Mutating a nanobody against a NosD domain-containing protein

The target was a NosD domain-containing protein from Pseudomonadota: MLNNLFVDNGDGLELTRGAAFNLVANNLFTSTKANPEPSQGIEILWGNDNAVVGNKFENYSDGLQINWGKRNYIAYNELTNNSIGFNLTGDGNIFDSNKVHGNRVGVAIRSEKDANARTTLTKNLIWNNGKDIKRCEA

The starting nanobody, numbered sequentially along its chain, was: QVQLQESGGGLVQPGGSLRLSCAASGSISSKNTVGWYRQAPGKQREPVAISKSSGDTYYAEPVKGRFTISRDNAQNKVYLQMNSLKPEDTAVYYCWLFDRGDVTLSWGQGTQVTVSS

Predicted starting complex, target first:
Amino acid sequence: MLNNLFVDNGDGLELTRGAAFNLVANNLFTSTKANPEPSQGIEILWGNDNAVVGNKFENYSDGLQINWGKRNYIAYNELTNNSIGFNLTGDGNIFDSNKVHGNRVGVAIRSEKDANARTTLTKNLIWNNGKDIKRCEA
Amino acid sequence: QVQLQESGGGLVQPGGSLRLSCAASGSISSKNTVGWYRQAPGKQREPVAISKSSGDTYYAEPVKGRFTISRDNAQNKVYLQMNSLKPEDTAVYYCWLFDRGDVTLSWGQGTQVTVSS
């Protein structure tokens, strides 16, 4: 998925079980309605070993959602004006050099105890969110 | 903060069935994502099933076709119907709820399921 425009794409682009080694790069994901519940730019649902690089996600309920996807590389993306920028559960994912700003919550870590044990956040710029980083477990 | 309480676990023979229930102390609405995970002895916790706020349901591969998640928002309950049980399904089963409004995740205390001859 290279250099595409996704407008009002409902449940988003899904990377499901068996979706591995995909490159999703340089796309614009945008919603013309403010944060429809639910809406996602991309959902990684048990998808492993994928790369999501240089995309922009705006105006969703979740910019990028991970549900038990592992070892994905998420880098150089911009997430803005979402209700939640990154909404994460999954081990071994790397978030590198992303820009996350202007969201109600920038990064929501839905830890199921060790479910995010090896999550790496490096060189990301996370600013001007209602809450920059939230660990969601009580 | 929502409190969750599982029930319905027990000892069952291979091929048998159990229905787990999870009662929430607070309101469950179409805006909540709910689900089940399990933890077998000596293993990490693993996801079992999700019921998303959209109504869509998803299952981990080992249980697909055998387990069914459902919910009753009017009674604030989540269910897991487990059929064709195998010894590999032996675990403590936990329900969870993700509240999208305040961005919080709640867990139950767990219920033991043992599948053995």
């Amino acid at each position: 998925m290279l250099n595409n425009l996704f407008v009002d794409n409902g449940d988003g682009l899904e990377l499901t079980r068996g979706a591995a080694f995909n490159l999703v790069a340089n796309n614009l994901f945008t919603s013309t309605k403010a944060n429809p519940e639910p809406s996602q730019g991309i959902e990684i649902l048990w998808g492993n070993d994928n790369a999501v690089v240089g995309n922009k996600f705006e105006n969703y309920s979740d910019g990028l959602q991970i549900n038990w996807g592992k070892r994905n590389y998420i880098a150089y993306n911009e997430l803005t004006n979402n209700s939640i920028g990154f909404n994460l559960t999954g081990d071994g994912n790397i978030f590198d050099s992303n820009k996350v700003h202007g969201n109600r919550v920038g990064v929501a870590i839905r830890s199921e105890k060790d479910a995010n044990a090896r999550t790496t956040l490096t060189k990301n710029l996370i600013w001007n969110n209602g809450k920059d980083i939230k660990r969601c477990e009580a | 903060q929502v409190q969750l309480q599982e029930s319905g676990g027990g000892l069952v023979q291979p091929g048998g069935s159990l229905r787990l229930s999870c009662a929430a102390s607070g309101s469950i609405s179409s805006k909540n994502t709910v689900g089940w995970y399990r933890q077998a002895p000596g293993k990490q916790r693993e996801p079992v099933a999700i019921s998303k706020s959209s109504g869509d349901t998803y299952y981990a591969e080992p249980v697909k076709g055998r387990f069914t998640i459902s919910r009753d928002n009017a009674q604030n309950k989540v269910y897991l119907q487990m059929n064709s049980l195998k010894p590999e399904d032996t675990a403590v089963y936990y329900c969870w709820l993700f509240d999208r409004g305040d961005v919080t995740l709640s867990w139950g205390q767990g219920t033991q399921v043992t599948v053995s001859s």

All structures and outcomes here were computed rather than measured, with each design judged at its predicted binding interface.

The first variant combined S53G in the nanobody's CDR2 with F98L in CDR3. S53 had only grazed target P38, whereas F98 had rested against target I84, R110 and C136. The variant scored far below the starting design, which remained the parent. It could not be placed on the target with confidence, so there were no new contacts to read. Losing the aromatic ring was a plausible cause, but this pair did not separate the two mutations.

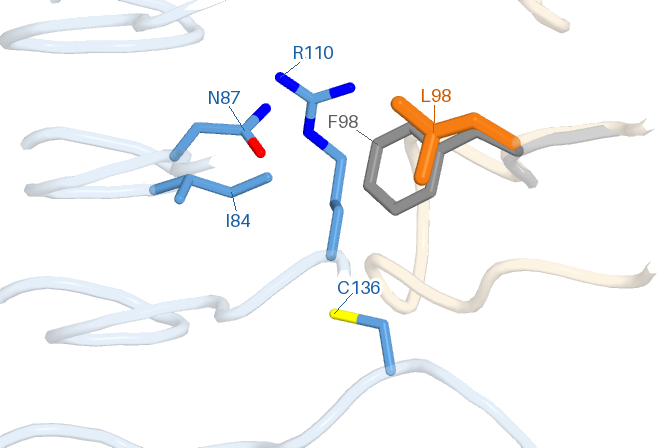
F98L laid onto the starting design's pose, with the old side chain in gray, the new one in orange and target I84, N87, R110 and C136 in blue. The close-ups each come from a single predicted structure, whose polar contacts are dashed; some don't hold up in repeat predictions, and the text doesn't count them.

The mutation T33E placed an acid in CDR1, where threonine had made no lasting contact with the target. This variant ranked higher and became the parent. E33 formed a salt bridge with target R110, and binder K52 gained a hydrogen bond to target Q65, although binder V103 lost contact with target V105. The gain probably came from giving an unused position the reach and charge to pair with the arginine.

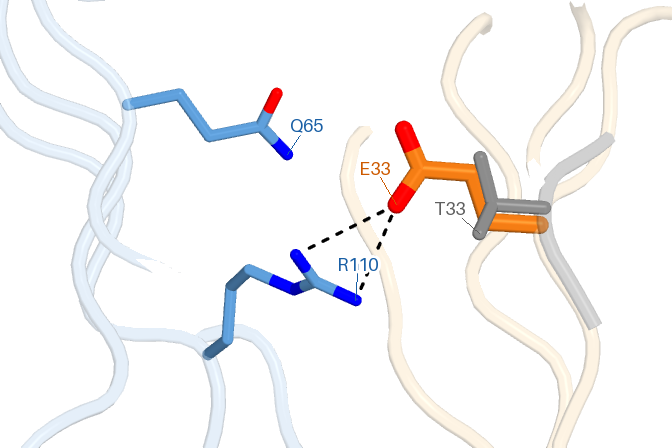
T33E with target Q65 and R110.

Next came K31T in CDR1, Y58H in CDR2 and L105M in CDR3. K31 had lacked a steady partner, and Y58 had lain against target L45 and W46. L105 had touched target S111, C136 and E137, with backbone hydrogen bonds to C136 and A138. The set scored above the parent, and all three mutations were carried forward. T31 met target E37, and H58 kept the tyrosine's partners. M105 exchanged target S111 for R110 and lost the bond to A138, while keeping its contacts with C136 and E137. Flexible methionine may have fitted well along the arginine's hydrocarbon stem, but no single mutation could be credited.

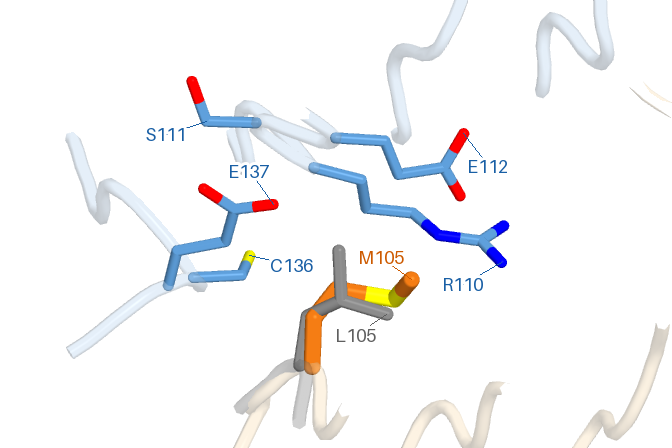
L105M with target R110, S111, E112, C136 and E137.

D56E and Y59G in CDR2 were then tried with F98R. D56 had sat near the like charges of target D11 and E14, and Y59 had brushed target R17 and W46. In this parent, F98 had contacted target I84, N87, R110 and C136. The combination was expected to hurt greatly and was dropped. E56 stayed near target E14, and G59 made a backbone hydrogen bond to target R17. R98 hydrogen-bonded to target N67 but brought a positive charge next to target R110. Binder E33 lost its salt bridge, and both it and K52 lost their bonds to target Q65. Repulsion between the arginines may have disturbed this whole network.

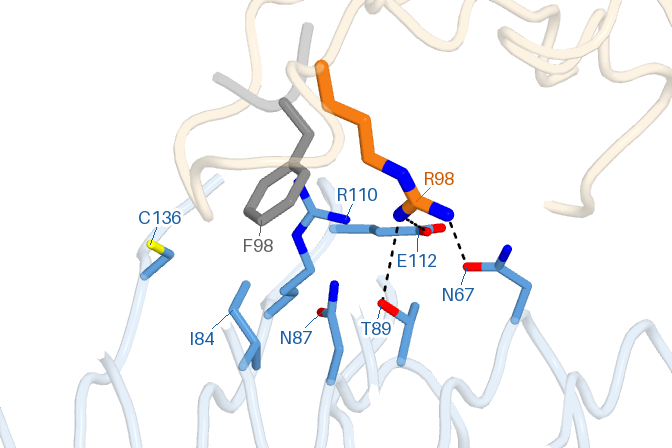
F98R among target N67, I84, N87, R110 and C136.

Another variant paired S53G with D102Y in CDR3. Both old residues had been marginal to the interface, S53 beside target P38 and D102 beside target K134. The ranking was essentially unchanged, so the parent was kept. G53 had no stable contact, and Y102 still only skimmed the lysine. The large ring apparently found nothing to settle against.

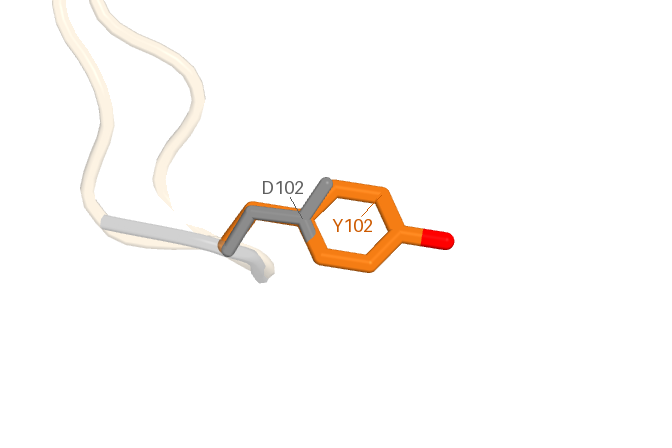
D102Y, with no target residue near enough to be drawn.

E33L, F98L and D102E were introduced together. E33 had bonded to target Q65 and R110, while lying near the like charge of D62. F98 had covered target I84, N87, R110 and C136, and D102 had scarcely reached target K134. By the score, this variant was far inferior to the parent. L33 made only glancing contacts, L98 retained only target R110, and E102 remained peripheral. Binder K52 also lost its bond to target Q65. Leucine can neither form a salt bridge nor cover as much surface as phenylalanine, so the mutations at 33 and 98 may both have contributed.

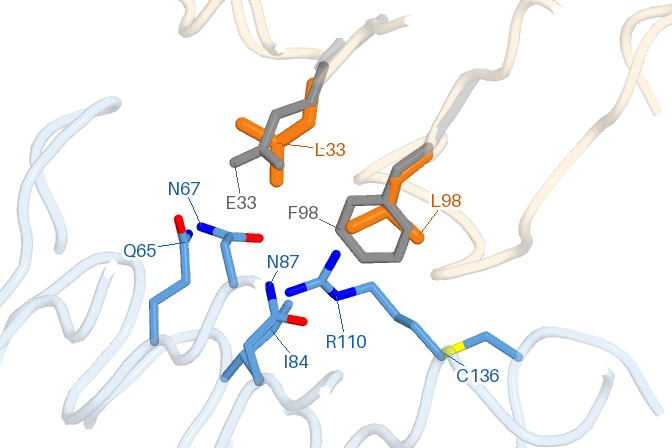
F98L and E33L with target Q65, N67, I84, N87, R110 and C136.

The following variant carried S53D and F98T, replacing the serine at the edge of target P38 and the ring lying on target I84, N87, R110 and C136. It ranked much lower than the parent, and no reliable arrangement of the complex emerged. Leucine, arginine and threonine at binder position 98 had now all accompanied large losses. That pattern suggested a need for the phenylalanine, although it had never been mutated alone.

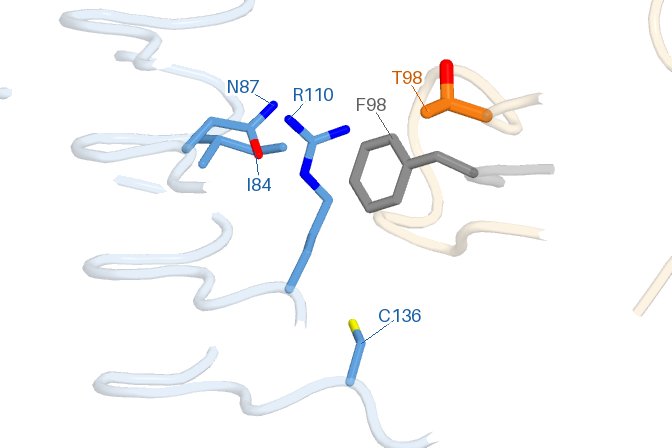
F98T with target I84, N87, R110 and C136.

K52N in CDR2 was combined with V103L in CDR3. K52 had formed a salt bridge with target E43 and a hydrogen bond to Q65, while V103 had leaned on target I84 and K134. The pair scored far below the parent. N52 held no steady contact, whereas L103 kept the valine's partners and added target V105. Binder R100 and G101 both lost their backbone hydrogen bonds to target R104. The short, neutral asparagine could not replace the salt bridge, and the larger leucine may have displaced the loop. Either effect could have accounted for the decline.

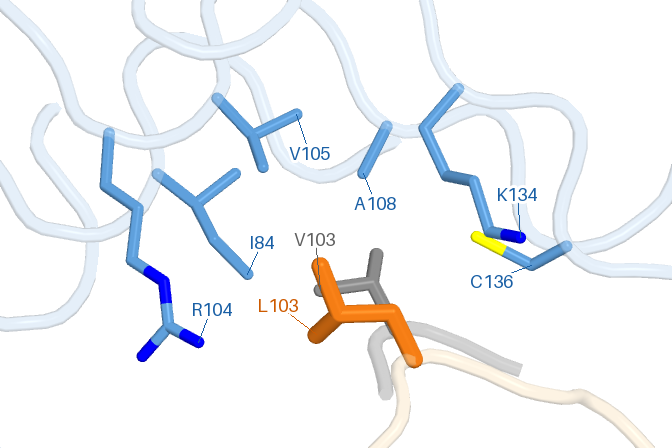
V103L among target I84, R104, V105 and K134.

S53G was then made alone, removing the side chain that had lightly touched target P38. It scored about level with the parent and was not retained. Glycine made no lasting contact, and the serine apparently contributed little. This pointed to F98L as the likelier cause of the first variant's large loss, although that variant had a different parent.

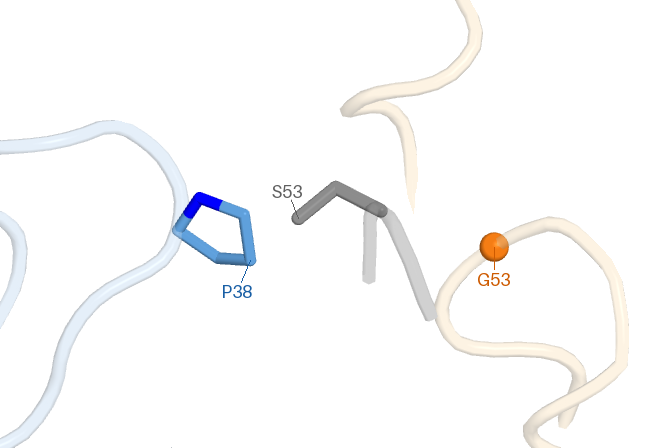
S53G beside target P38.

E33Q was paired with T104L in CDR3. E33 had held target R110 by a salt bridge and Q65 by a hydrogen bond, and T104 had just reached target K134 and C136. These mutations were expected to hurt, and the parent stayed. L104 gained packing against target C136. Q33 kept the bond to target Q65, but the salt bridge disappeared, as did binder K52's bond to Q65. Because glutamine resembles glutamate in shape, the result suggested that the charge mattered, though a cost from T104L could not be excluded.

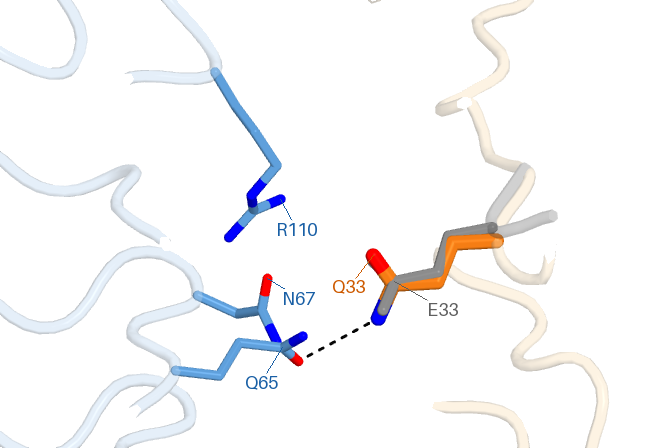
E33Q with target Q65, N67 and R110.

Two CDR3 mutations, D102V and M105N, followed. D102 had made only faint contact with target K134. M105 had lain along target R110, C136 and E137, pairing its backbone with that of C136. The variant ranked lower than the parent. V102 made a backbone hydrogen bond to target K134, and N105 bonded to target E137. However, the methionine's packing and backbone pairing were gone, and binder W96 lost contact with target W68. The new polar contacts probably did not repay the loss of close packing.

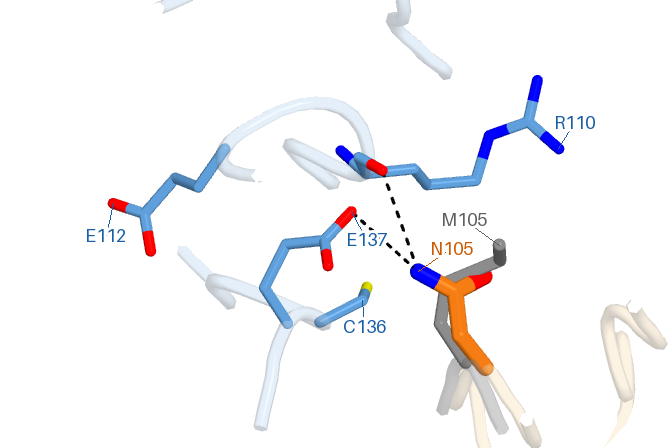
M105N with target R110, E112, C136 and E137.

Y59N in CDR2 was tried with R100Y in CDR3. Y59 had sat at the fringe of target R17 and W46. R100 had touched target E37, with a salt bridge to D62 and a backbone hydrogen bond to R104. This variant was superior by the score and became the parent. N59 made a backbone hydrogen bond to target R17. Y100 kept the bond to target R104, nestled against P38, D62 and I84, and hydrogen-bonded to Q40 and D62. Binder S53 also settled against target P38, and binder D56 was no longer close to target D11. Tyrosine's ring and hydroxyl plausibly suited this partly nonpolar, partly polar patch, but its share of the gain was not isolated.

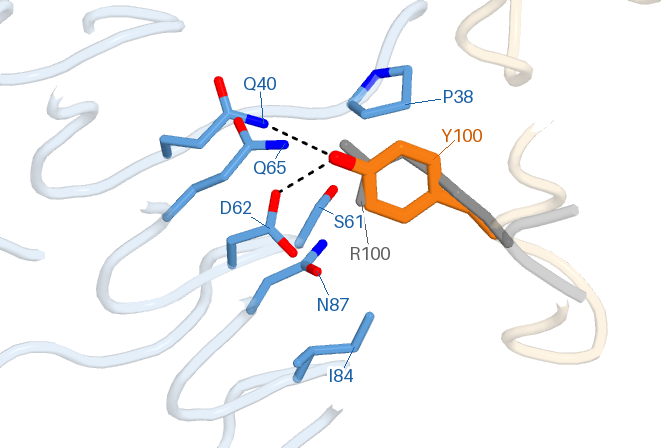
R100Y among target P38, Q40, D62 and I84.

I50P and S53D both altered CDR2, where I50 had rested on target W68 and S53 on target P38. Together they scored below the parent and were discarded. P50 still touched the tryptophan, but D53 had no stable contact, and binder E33 came near the like charge of target D62. Proline may have strained the backbone, or aspartate may have been unwelcome near acidic target residues such as E37.

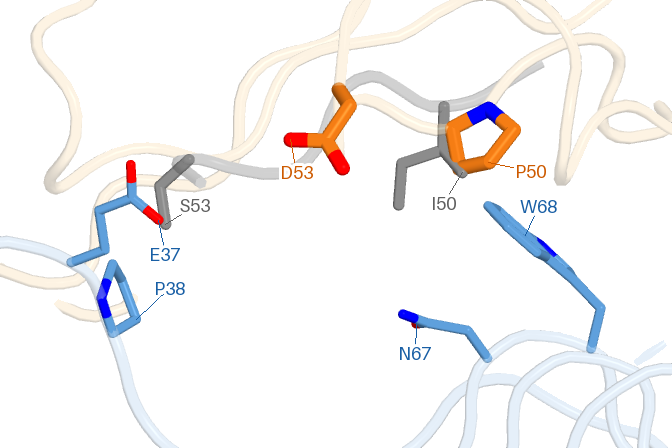
I50P and S53D with target E37, P38, N67 and W68.

T31R replaced a CDR1 threonine that, in this parent, had contacted target P38. The mutation was expected neither to help nor to hurt, and T31 stayed. R31 found no steady partner, which suggested that the threonine's contact was worth little.

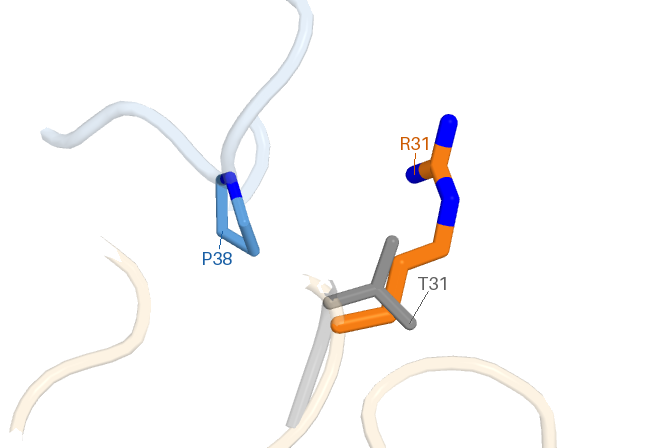
T31R beside target P38.

G101T added a side chain in CDR3, where glycine had made a backbone hydrogen bond to target R104. The variant ranked about even with the parent and was not adopted. T101 made the same bond, and the mutation was probably tolerated because this contact needed only the main chain.

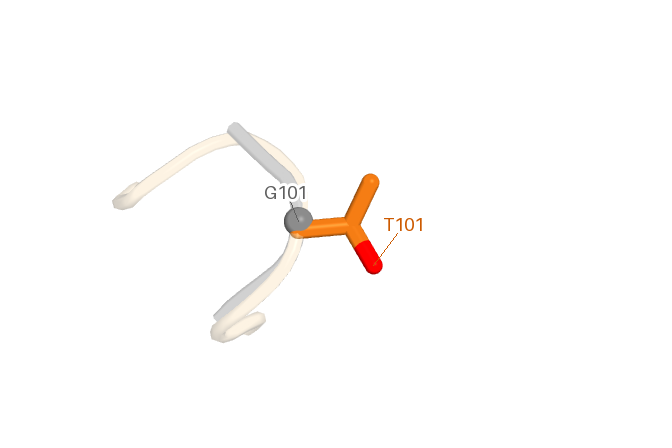
G101T, with no target residue close enough to be shown.

The best design carried K31T, T33E, Y58H, Y59N, R100Y and L105M. It ranked far above the starting nanobody, and its interface was predicted with confidence.

Its sequence was: QVQLQESGGGLVQPGGSLRLSCAASGSISSTNEVGWYRQAPGKQREPVAISKSSGDTHNAEPVKGRFTISRDNAQNKVYLQMNSLKPEDTAVYYCWLFDYGDVTMSWGQGTQVTVSS

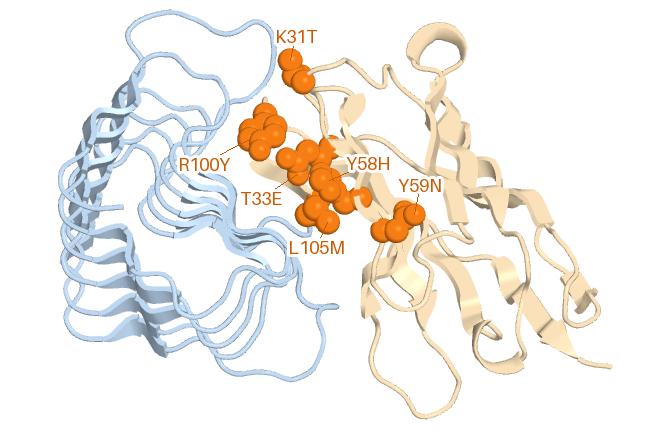
The whole final complex, with the target in pale blue, the binder in pale orange and the side chains that differ from the start as orange spheres.

Against this target, the predictions favored a binder that surrounded target R110 with complementary side chains. Glutamate at binder position 33 supplied the opposite charge, and it was the only improvement isolated by a single mutation. Phenylalanine at 98 covered target I84, R110 and C136. A long nonpolar residue at 105, methionine in the best design, lay alongside and paired its backbone with target C136.

Around that center, the favored design had lysine at 52 for target E43 and Q65, tyrosine at 100 for the mixed patch around target P38, Q40 and D62, and valine at 103 against target I84, V105 and K134. Binder P47, I50, H58 and W96 offered rings or nonpolar surface to target W46 and W68, while backbone hydrogen bonds reached target R17 and R104. Binder positions 31 and 101 each tolerated a substitution, as did 53 for glycine and 102 for tyrosine.

The predictions disfavored a smaller or positively charged residue at binder position 98, loss of the charge at 33 or 52, a short polar residue at 105, and proline at 50 together with aspartate at 53. Each of these cautions came from variants with several mutations, and the most consistent was against replacing F98.